# Substitutions in a minibinder against phage baseplate assembly protein V

The target was phage baseplate assembly protein V from Moraxellaceae.

Target sequence: MNYTHNNLSATLQFGEVGQIDPKSHKVKVIFNALGGMISDWLPVISMGAGGNQFYALPDVGETCVCLMNASGDGGVVLGVIYNDKDTTPTDNGELWIKRFSNNTIISHNRQNGQIIVETSGDVLIKSAKQVKLDTPITECTGDMNVAGSVRAGNDVIANGTSLKKHTHGGVAAGNSRTDMP

Starting binder, the first reference: MTRPVRLAFRALNRVLAQPLHKRFLRRNLRNFTEFVEAERGKMTGEDIAEYERIKARARAAIAAAPND

Computed backbone of the complex, before any changes:
């Protein structure tokens, strides 16, 4: 098969993601170079497709890099690149970061070791065995609902009142409440 | 017209300006048609008229093109 004017650089092509098929993990690419072309559905490369599966499609409008066969009727999308339109989530090369369009961020900064998970949505942590927090200090700014037990090795302090050390004043027999500590 | 549709039109126009085989032109027309049909709900009447015109140009180019 021999095409007269297509695919002069049939191995490497730059295009724009035009359509997405989430079910197949494929895209249609518009190659707007001199010869032009609208692709068939092309698979998008993944770091794993079998036992360990990675799923992350580009958005419509992203600039993609493709490896196309010589006939131009098939190929693979190798990935996408940043440009003036789709700019980077950071200018700090010490970050490993995923930033999502709803501004959810998952990141690690290797210079100071900071890990961030930030979202306007829910965070679910589910483990069939245990979740361990091994740190000098754990802070919770909101309410805590605990279906099971809480065991404290030292003290529990509520608004300045120590479970360990509090006393009750004003005790008497009858139907009265105990005084505040 | 959305940017992806404008780019699809541009790409097909470039394909049609070349002396290509019928099979390649047919494949590109099919891919273009599938693309734009998925976007039809976002198109104006003027966009639809342009779409019908470029398809007619593509069919004429296919008819005139050599077999491979």
């Amino acid at each position: 098969m021999n095409y007269t004017h297509n695919n002069l650089s049939a191995t490497l092509q730059f295009g724009e993601v035009g359509q997405i098929d989430p079910k197949s993990h494929k895209v249609k690419v518009i190659f707007n170079a001199l010869g032009g072309m609208i692709s068939d559905w092309l698979p998008v490369i993944s770091m794993g497709a079998g036992g360990n599966q990675f799923y992350a499609l580009p958005d419509v409008g992203e600039t993609c890099v493709c490896l196309m066969n010589a006939s131009g009727d098939g190929g693979v999308v190798l990935g996408v690149i940043y440009n003036d339109k789709d700019t980077t989530p950071t200018d700090n090369g010490e970050l490993w970061i995923k930033r999502f369009s709803n501004n959810t961020i998952i990141s690690h900064n290797r210079q100071n070791g900071q890990i961030i998970v930030e979202t306007s949505g829910d965070v679910l942590i589910k483990s069939a065995k245990q979740v361990k927090l091994d740190t000098p200090i754990t802070e919770c700014t909101g309410d805590m609902n605990v279906a099971g037990s809480v065991r404290a090795g030292n003290d529990v302090i509520a608004n300045g009142t120590s479970l360990k050390k509090h006393t009750h004043g004003g005790v008497a027999a009858g139907n009265s409440r105990t005084d505040m500590p | 017209m959305t940017r992806p549709v404008r780019l699809a039109f541009r790409a097909l126009n470039r394909v049609l300006a070349q002396p290509l085989h019928k099979r390649f032109l047919r494949r590109n027309l099919r891919n273009f048609t599938e693309f734009v049909e998925a976007e039809r709900g976002k198109m104006t009447g003027e966009d639809i008229a342009e779409y019908e015109r470029i398809k007619a140009r593509a069919r004429a180019a296919i008819a005139a093109a050599p077999n491979d």

All structures and outcomes were computed rather than measured, with each variant judged by a score of its predicted interface.

## 1. Arg14→Lys

Arg14→Lys, in the binder's first helix, was predicted to weaken binding. Arginine had hydrogen-bonded to the target backbone at Asn32 and Ala33 and rested against Ala33 and Gly36. Lysine keeps the charge but is shorter and has fewer hydrogen-bond donors, which may have mattered in this setting. The variant could not be placed reliably on the target, and the reference was kept.

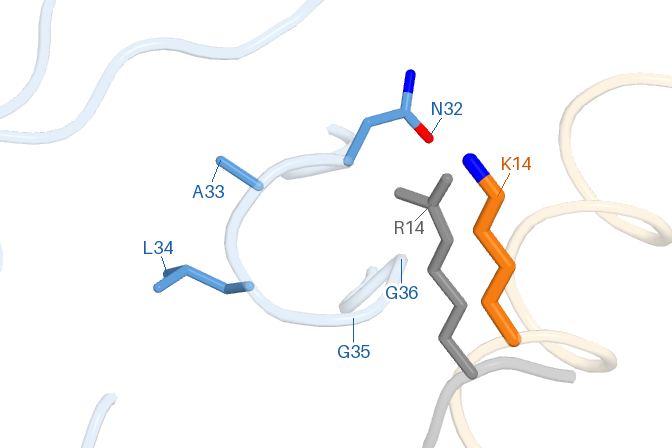
Arg14→Lys beside target Asn32, Ala33 and Gly36, with the old side chain gray, the new one orange and target residues blue. Here and below, any dashes link polar atoms that lie close in one sampled model; the text goes by what most predictions agree on, which may be fewer bonds.

## 2. Ala11→Glu and Leu20→Ala

The variant carrying Ala11→Glu and Leu20→Ala was inferior by the score. Binder Ala11, in the first helix, had lain against target Ile38, while the binder's loop residue Leu20 had no consistent partner. A carboxylate pressed against a hydrophobic side chain is a plausible cause, but the binding geometry was uncertain and neither substitution was tested alone.

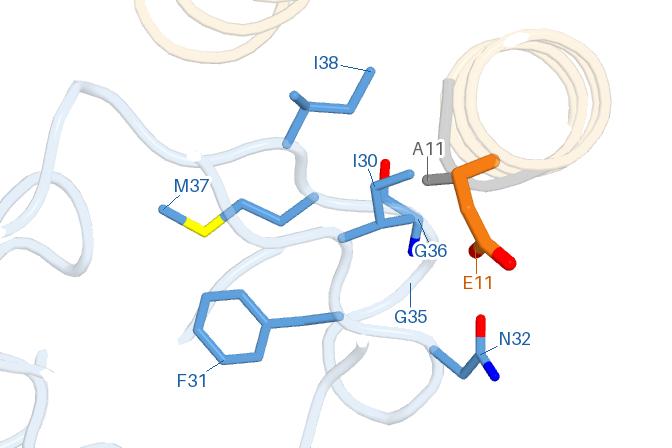
Ala11→Glu among target Ile30, Asn32, Gly36 and Ile38.

## 3. Phe35→Tyr

With Phe35→Tyr in the second helix, the modelled interaction became weaker. The phenyl ring had covered target Gly18, Gln19 and Ile30, on the target's strands. The added hydroxyl may have lacked room or a hydrogen-bond partner, although no dependable model of the complex emerged to show this.

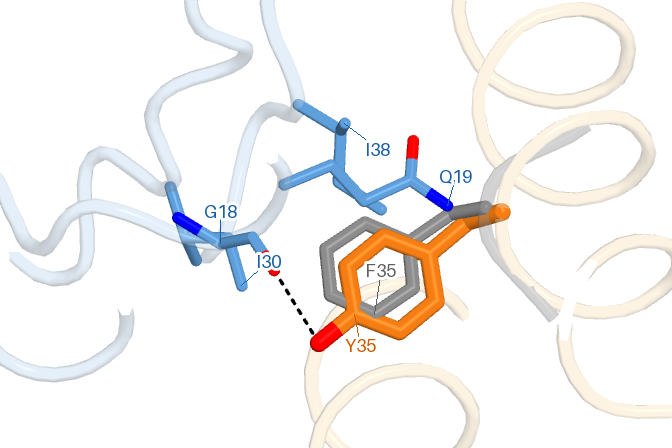
Phe35→Tyr near target Gly18, Gln19, Ile30 and Ile38.

## 4. Asn28→Leu and Asn31→Met

Together, Asn28→Leu and Asn31→Met had a negative predicted effect. Both second-helix asparagines had hydrogen-bonded to the backbone of target Ile38, and binder Asn31 also to target Lys28. Hydrophobic side chains cannot replace an amide in that role, so the target's polar groups were probably left unsatisfied. The variant's placement was unresolved, as was each substitution's share in the loss.

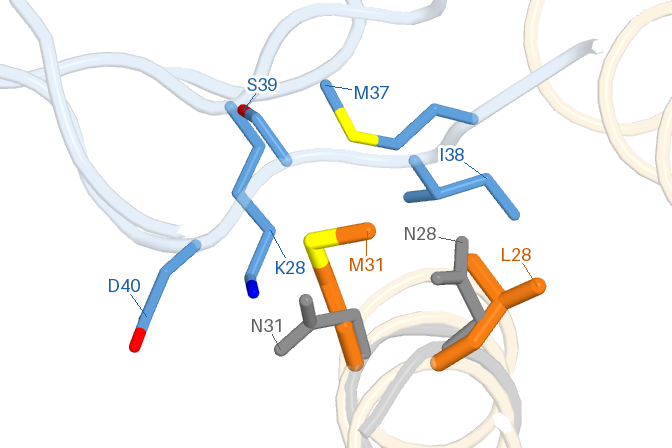
Asn28→Leu and Asn31→Met laid onto the reference pose, with target Lys28, Ile38 and Ser39.

## 5. Leu7→Phe and His21→Asp

Combining Leu7→Phe with His21→Asp weakened the modelled interaction. Binder Leu7, in the first helix, had fitted against target Glu16, Ile30 and Asn32, whereas His21 in the binder's loop only grazed target Tyr3. A rigid ring might fit poorly where leucine had sat, but the prediction settled on no clear arrangement, and the new charge could also have contributed.

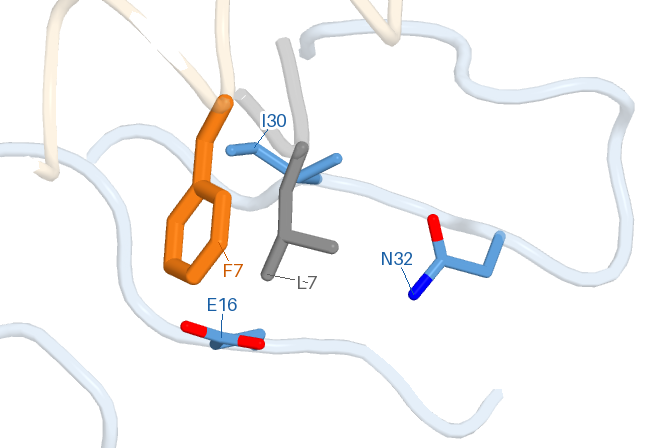
Leu7→Phe beside target Glu16, Ile30 and Asn32.

## 6. Arg14→Lys and Phe35→Ile

Arg14→Lys with Phe35→Ile was predicted to strengthen binding, and this variant became the reference. Binder Lys14 kept only the hydrogen bond to the backbone of target Asn32. Binder Ile35 lay against target Gln19, Lys28 and Ile38, giving up the ring's contacts with Gly18 and Ile30. Elsewhere, the salt bridge to target Glu16 passed from binder Arg3 to Arg10.

Lys14 alone had been unfavorable in variant 1, so isoleucine made the difference in that background, perhaps because a compact, branched side chain sat better on the strands. Whether lysine helped once isoleucine was present remained unknown.

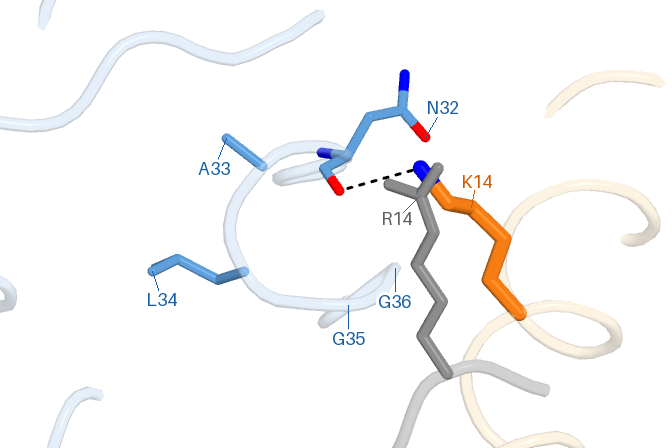
Arg14→Lys alongside the target segment from Asn32 to Gly36.

## 7. Asn28→Tyr

The predicted effect of Asn28→Tyr was strongly negative. The binder's asparagine had hydrogen-bonded to the backbone of target Ile38, and with tyrosine no trustworthy pose was obtained. A bulky ring probably could not fit where a short amide had approached the target's main chain, a reading consistent with variant 4.

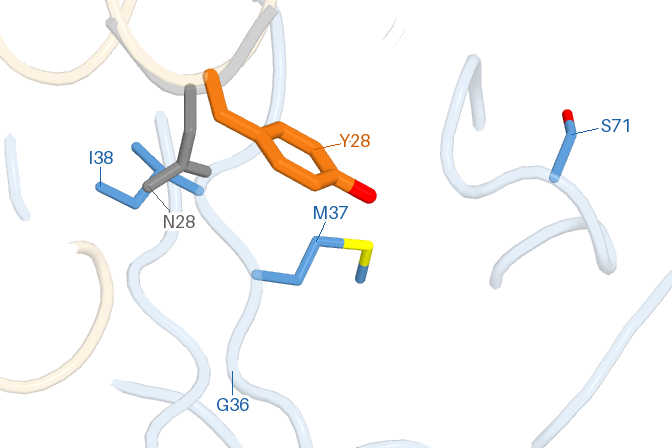
Asn28→Tyr near target Gly36, Met37, Ile38 and Ser71.

## 8. Phe24→Trp

Phe24→Trp, in the second helix, left the modelled interaction essentially unchanged and was not carried forward. Phenylalanine had leaned on target Met37, whereas tryptophan only brushed target His5 and Ser71. Binder Arg27 gained a hydrogen bond to the backbone of target Gly72, so small gains may have offset the lost packing.

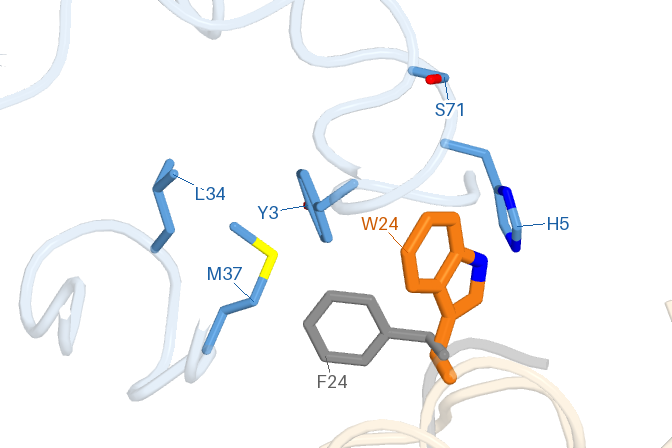
Phe24→Trp among target His5, Met37 and Ser71.

## 9. Phe32→Tyr and Glu34→Asp

The second-helix pair Phe32→Tyr and Glu34→Asp proved inferior by the score. Either ring at binder position 32 made only marginal contact with target Ile38. Binder Asp34 preserved the salt bridge to target Lys28 but lost glutamate's packing against it, and binder Arg10 lost its salt bridge to target Glu16. The shorter acid may have been responsible, though its effect was not separated from the tyrosine's.

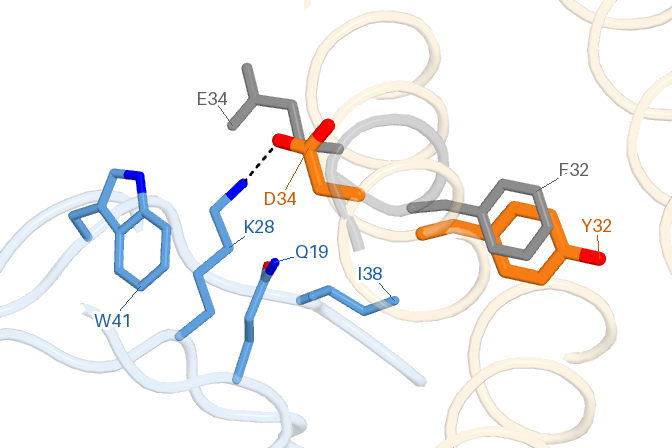
Phe32→Tyr and Glu34→Asp with target Gln19, Lys28, Ile38 and Trp41.

## 10. Val15→Ser and Ile35→Leu

With Val15→Ser and Ile35→Leu, the modelled interaction became much stronger, and both substitutions entered the reference. Binder Val15, in the first helix, had rested on target Gly36. Serine kept the existing main-chain hydrogen bond to target Gly35 and added side-chain bonds to the backbone of Gly35 and Gly36. Glycines leave their peptide groups accessible, which would suit a small hydroxyl.

Binder Leu35 contacted target Gly18 and Gln19, leaving Lys28 and Ile38. This comparison alone could not apportion the gain.

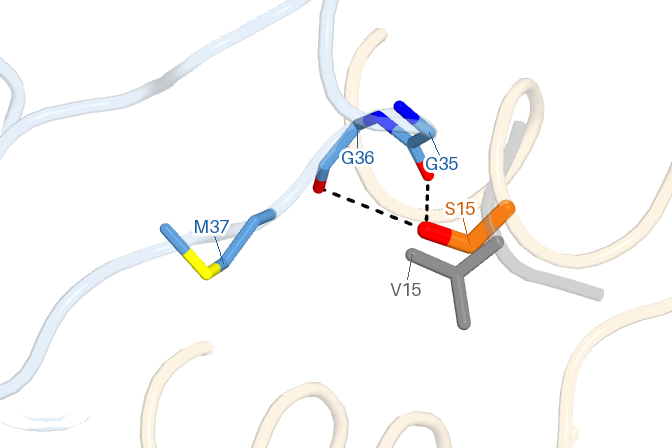
Val15→Ser beside target Gly35, Gly36 and Met37.

## 11. Phe24→Thr

Phe24→Thr was predicted to weaken binding greatly. The ring's contact with target Met37 disappeared, threonine found no lasting partner, and binder Ser15 lost its side-chain bond to target Gly35. Since tryptophan had been tolerated without packing on Met37, the position seemed to need aromatic bulk more than that particular contact.

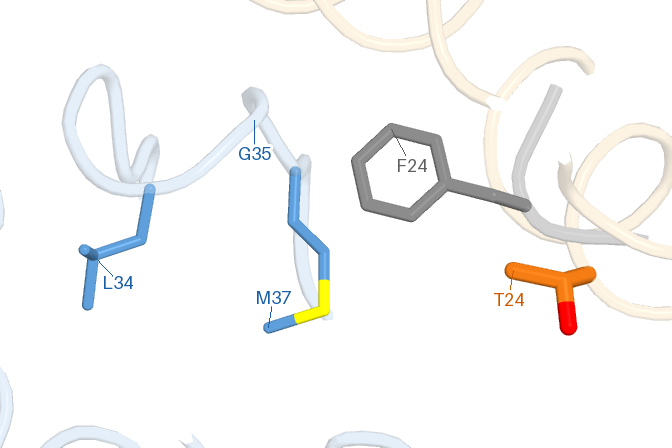
Phe24→Thr near target Leu34, Gly35 and Met37.

## 12. Arg10→Glu and Glu34→Asp

Pairing Arg10→Glu with Glu34→Asp had a negative predicted effect. Binder Arg10 made only glancing contact with target Glu16 and Asn32 in this reference, but reversing its charge could have introduced repulsion from Glu16. Binder Asp34 again kept the salt bridge to target Lys28 without packing against it, and the hydroxyl of binder Ser15 lost its bonds to the target loop. Either substitution could have caused the decline.

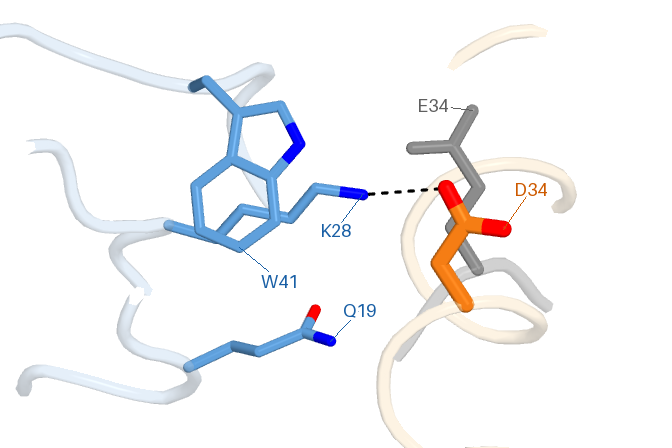
Glu34→Asp beside target Gln19, Lys28 and Trp41.

## 13. Ala11→Arg

Ala11→Arg made the modelled interaction weaker. Alanine had nestled against target Gly36 and Ile38. Arginine kept the Gly36 contact, reached target Ile30 and hydrogen-bonded to the backbone of Phe31, but left Ile38. Nearby, binder Lys14 lost its packing on target Asn32, and binder Ser15 its side-chain bond to target Gly35. The long side chain apparently gained its contacts at its neighbors' expense.

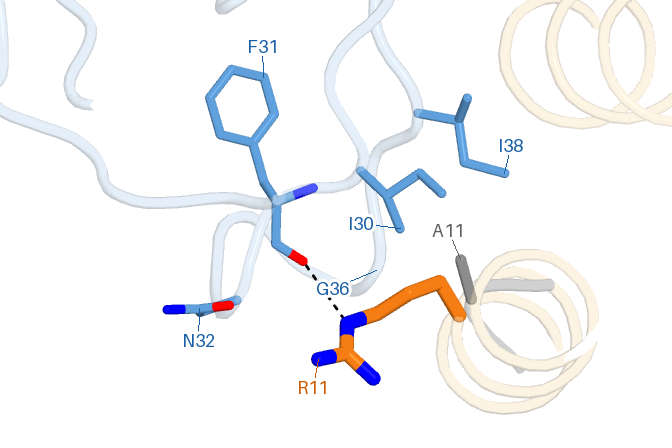
Ala11→Arg among target Ile30, Phe31, Gly36 and Ile38.

## 14. Ala8→Leu

By the score, Ala8→Leu in the first helix was far inferior to the reference. Alanine had scarcely reached target Ile30 and Ile38, and leucine did pack against Ile38. However, binder Lys14 lost its hydrogen bond to target Asn32, and binder Leu35 its contact with target Gly18. The extra bulk may have shifted the helices, although these modest changes did not fully explain so large a loss.

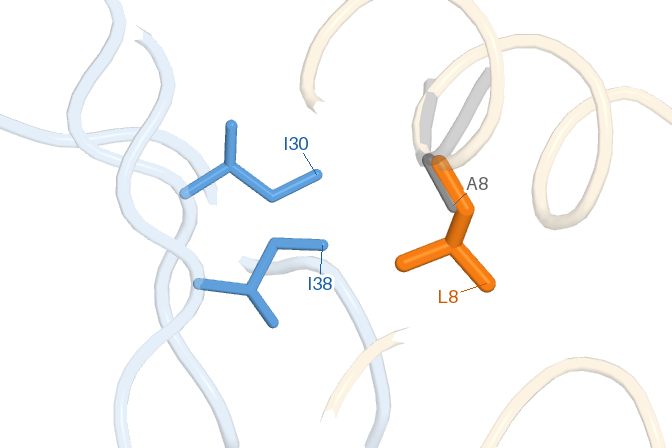
Ala8→Leu next to target Ile30 and Ile38.

## 15. Phe24→Thr and Leu35→Ile

Phe24→Thr together with Leu35→Ile gave a much weaker modelled interaction. Binder Thr24 again failed to engage target Met37, while binder Ile35 lay against target Gly18 and Ile30. Binder Asn28 also lost its packing on target Met37 and its hydrogen bond to Gly36. Threonine alone had caused a large loss in variant 11, making it the likelier cause.

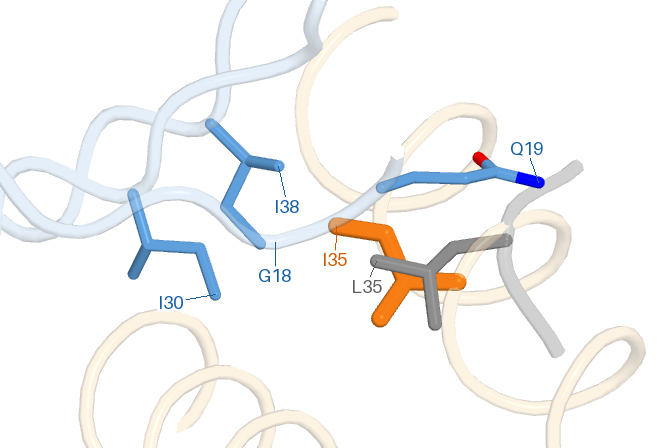
Leu35→Ile with target Gly18, Gln19, Ile30 and Ile38.

## 16. Leu35→Ile

On its own, Leu35→Ile had a positive predicted effect and was carried forward. Isoleucine kept the contact with target Gln19 and exchanged Gly18 for Lys28. Binder Asn28 gained packing on target Ile38, while binder Lys14 traded its hydrogen bond to target Asn32 for contact with Gly35. Branching closer to the backbone may have suited this surface better.

The resulting sequence differed from variant 6 only by Val15→Ser, which identified serine as the source of the gain in variant 10.

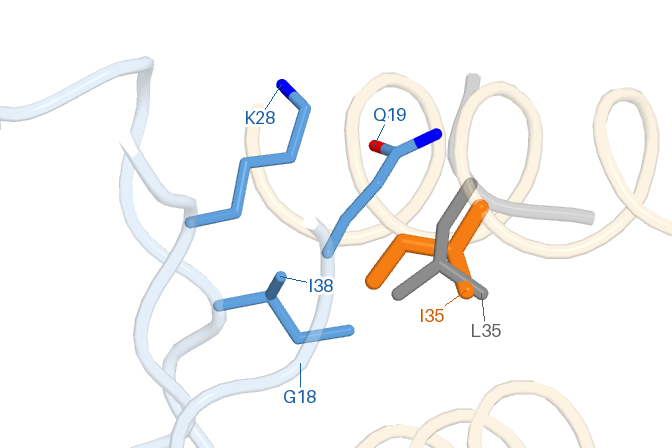
Leu35→Ile with target Gly18, Gln19, Lys28 and Ile38.

## The final design and what the target favors

Variant 16 was the best overall and far superior to the start by the score. It carried Arg14→Lys, Val15→Ser and Phe35→Ile.

Final sequence: MTRPVRLAFRALNKSLAQPLHKRFLRRNLRNFTEIVEAERGKMTGEDIAEYERIKARARAAIAAAPND

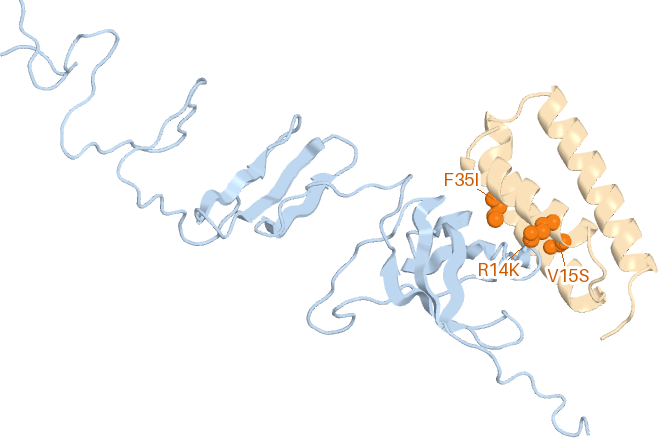
The final complex, with the target pale blue, the binder pale orange and side chains that differ from the start as orange spheres.

The predictions favored a binder that met the target's Gly35 to Ser39 backbone with short polar side chains: serine at binder position 15 and asparagines at 28 and 31. Around these hydrogen bonds they preferred closely sized nonpolar groups. Binder positions 8 and 11 did best with alanine facing target Ile30 and Ile38, position 24 with an aromatic ring near target Met37, and position 35 with isoleucine against target Gln19 and Lys28.

Salt bridges completed the modelled interface, joining binder Arg10, Arg27, Arg30 and Glu34 to target Glu16, Asp73, Asp40 and Lys28, respectively, though none was tested in isolation. Binder Lys14 lay along the target's glycine-containing loop but was never shown to be beneficial itself.

In the binder, the predictions disfavored larger side chains at 8, 11 and 28, threonine at 24 and tyrosine at 35. Paired substitutions also cast doubt on phenylalanine at 7, an acid at 10, hydrophobic replacements for the asparagines and a shorter acid at 34. An added contact tended not to help when the neighboring hydrogen bonds were lost without compensation.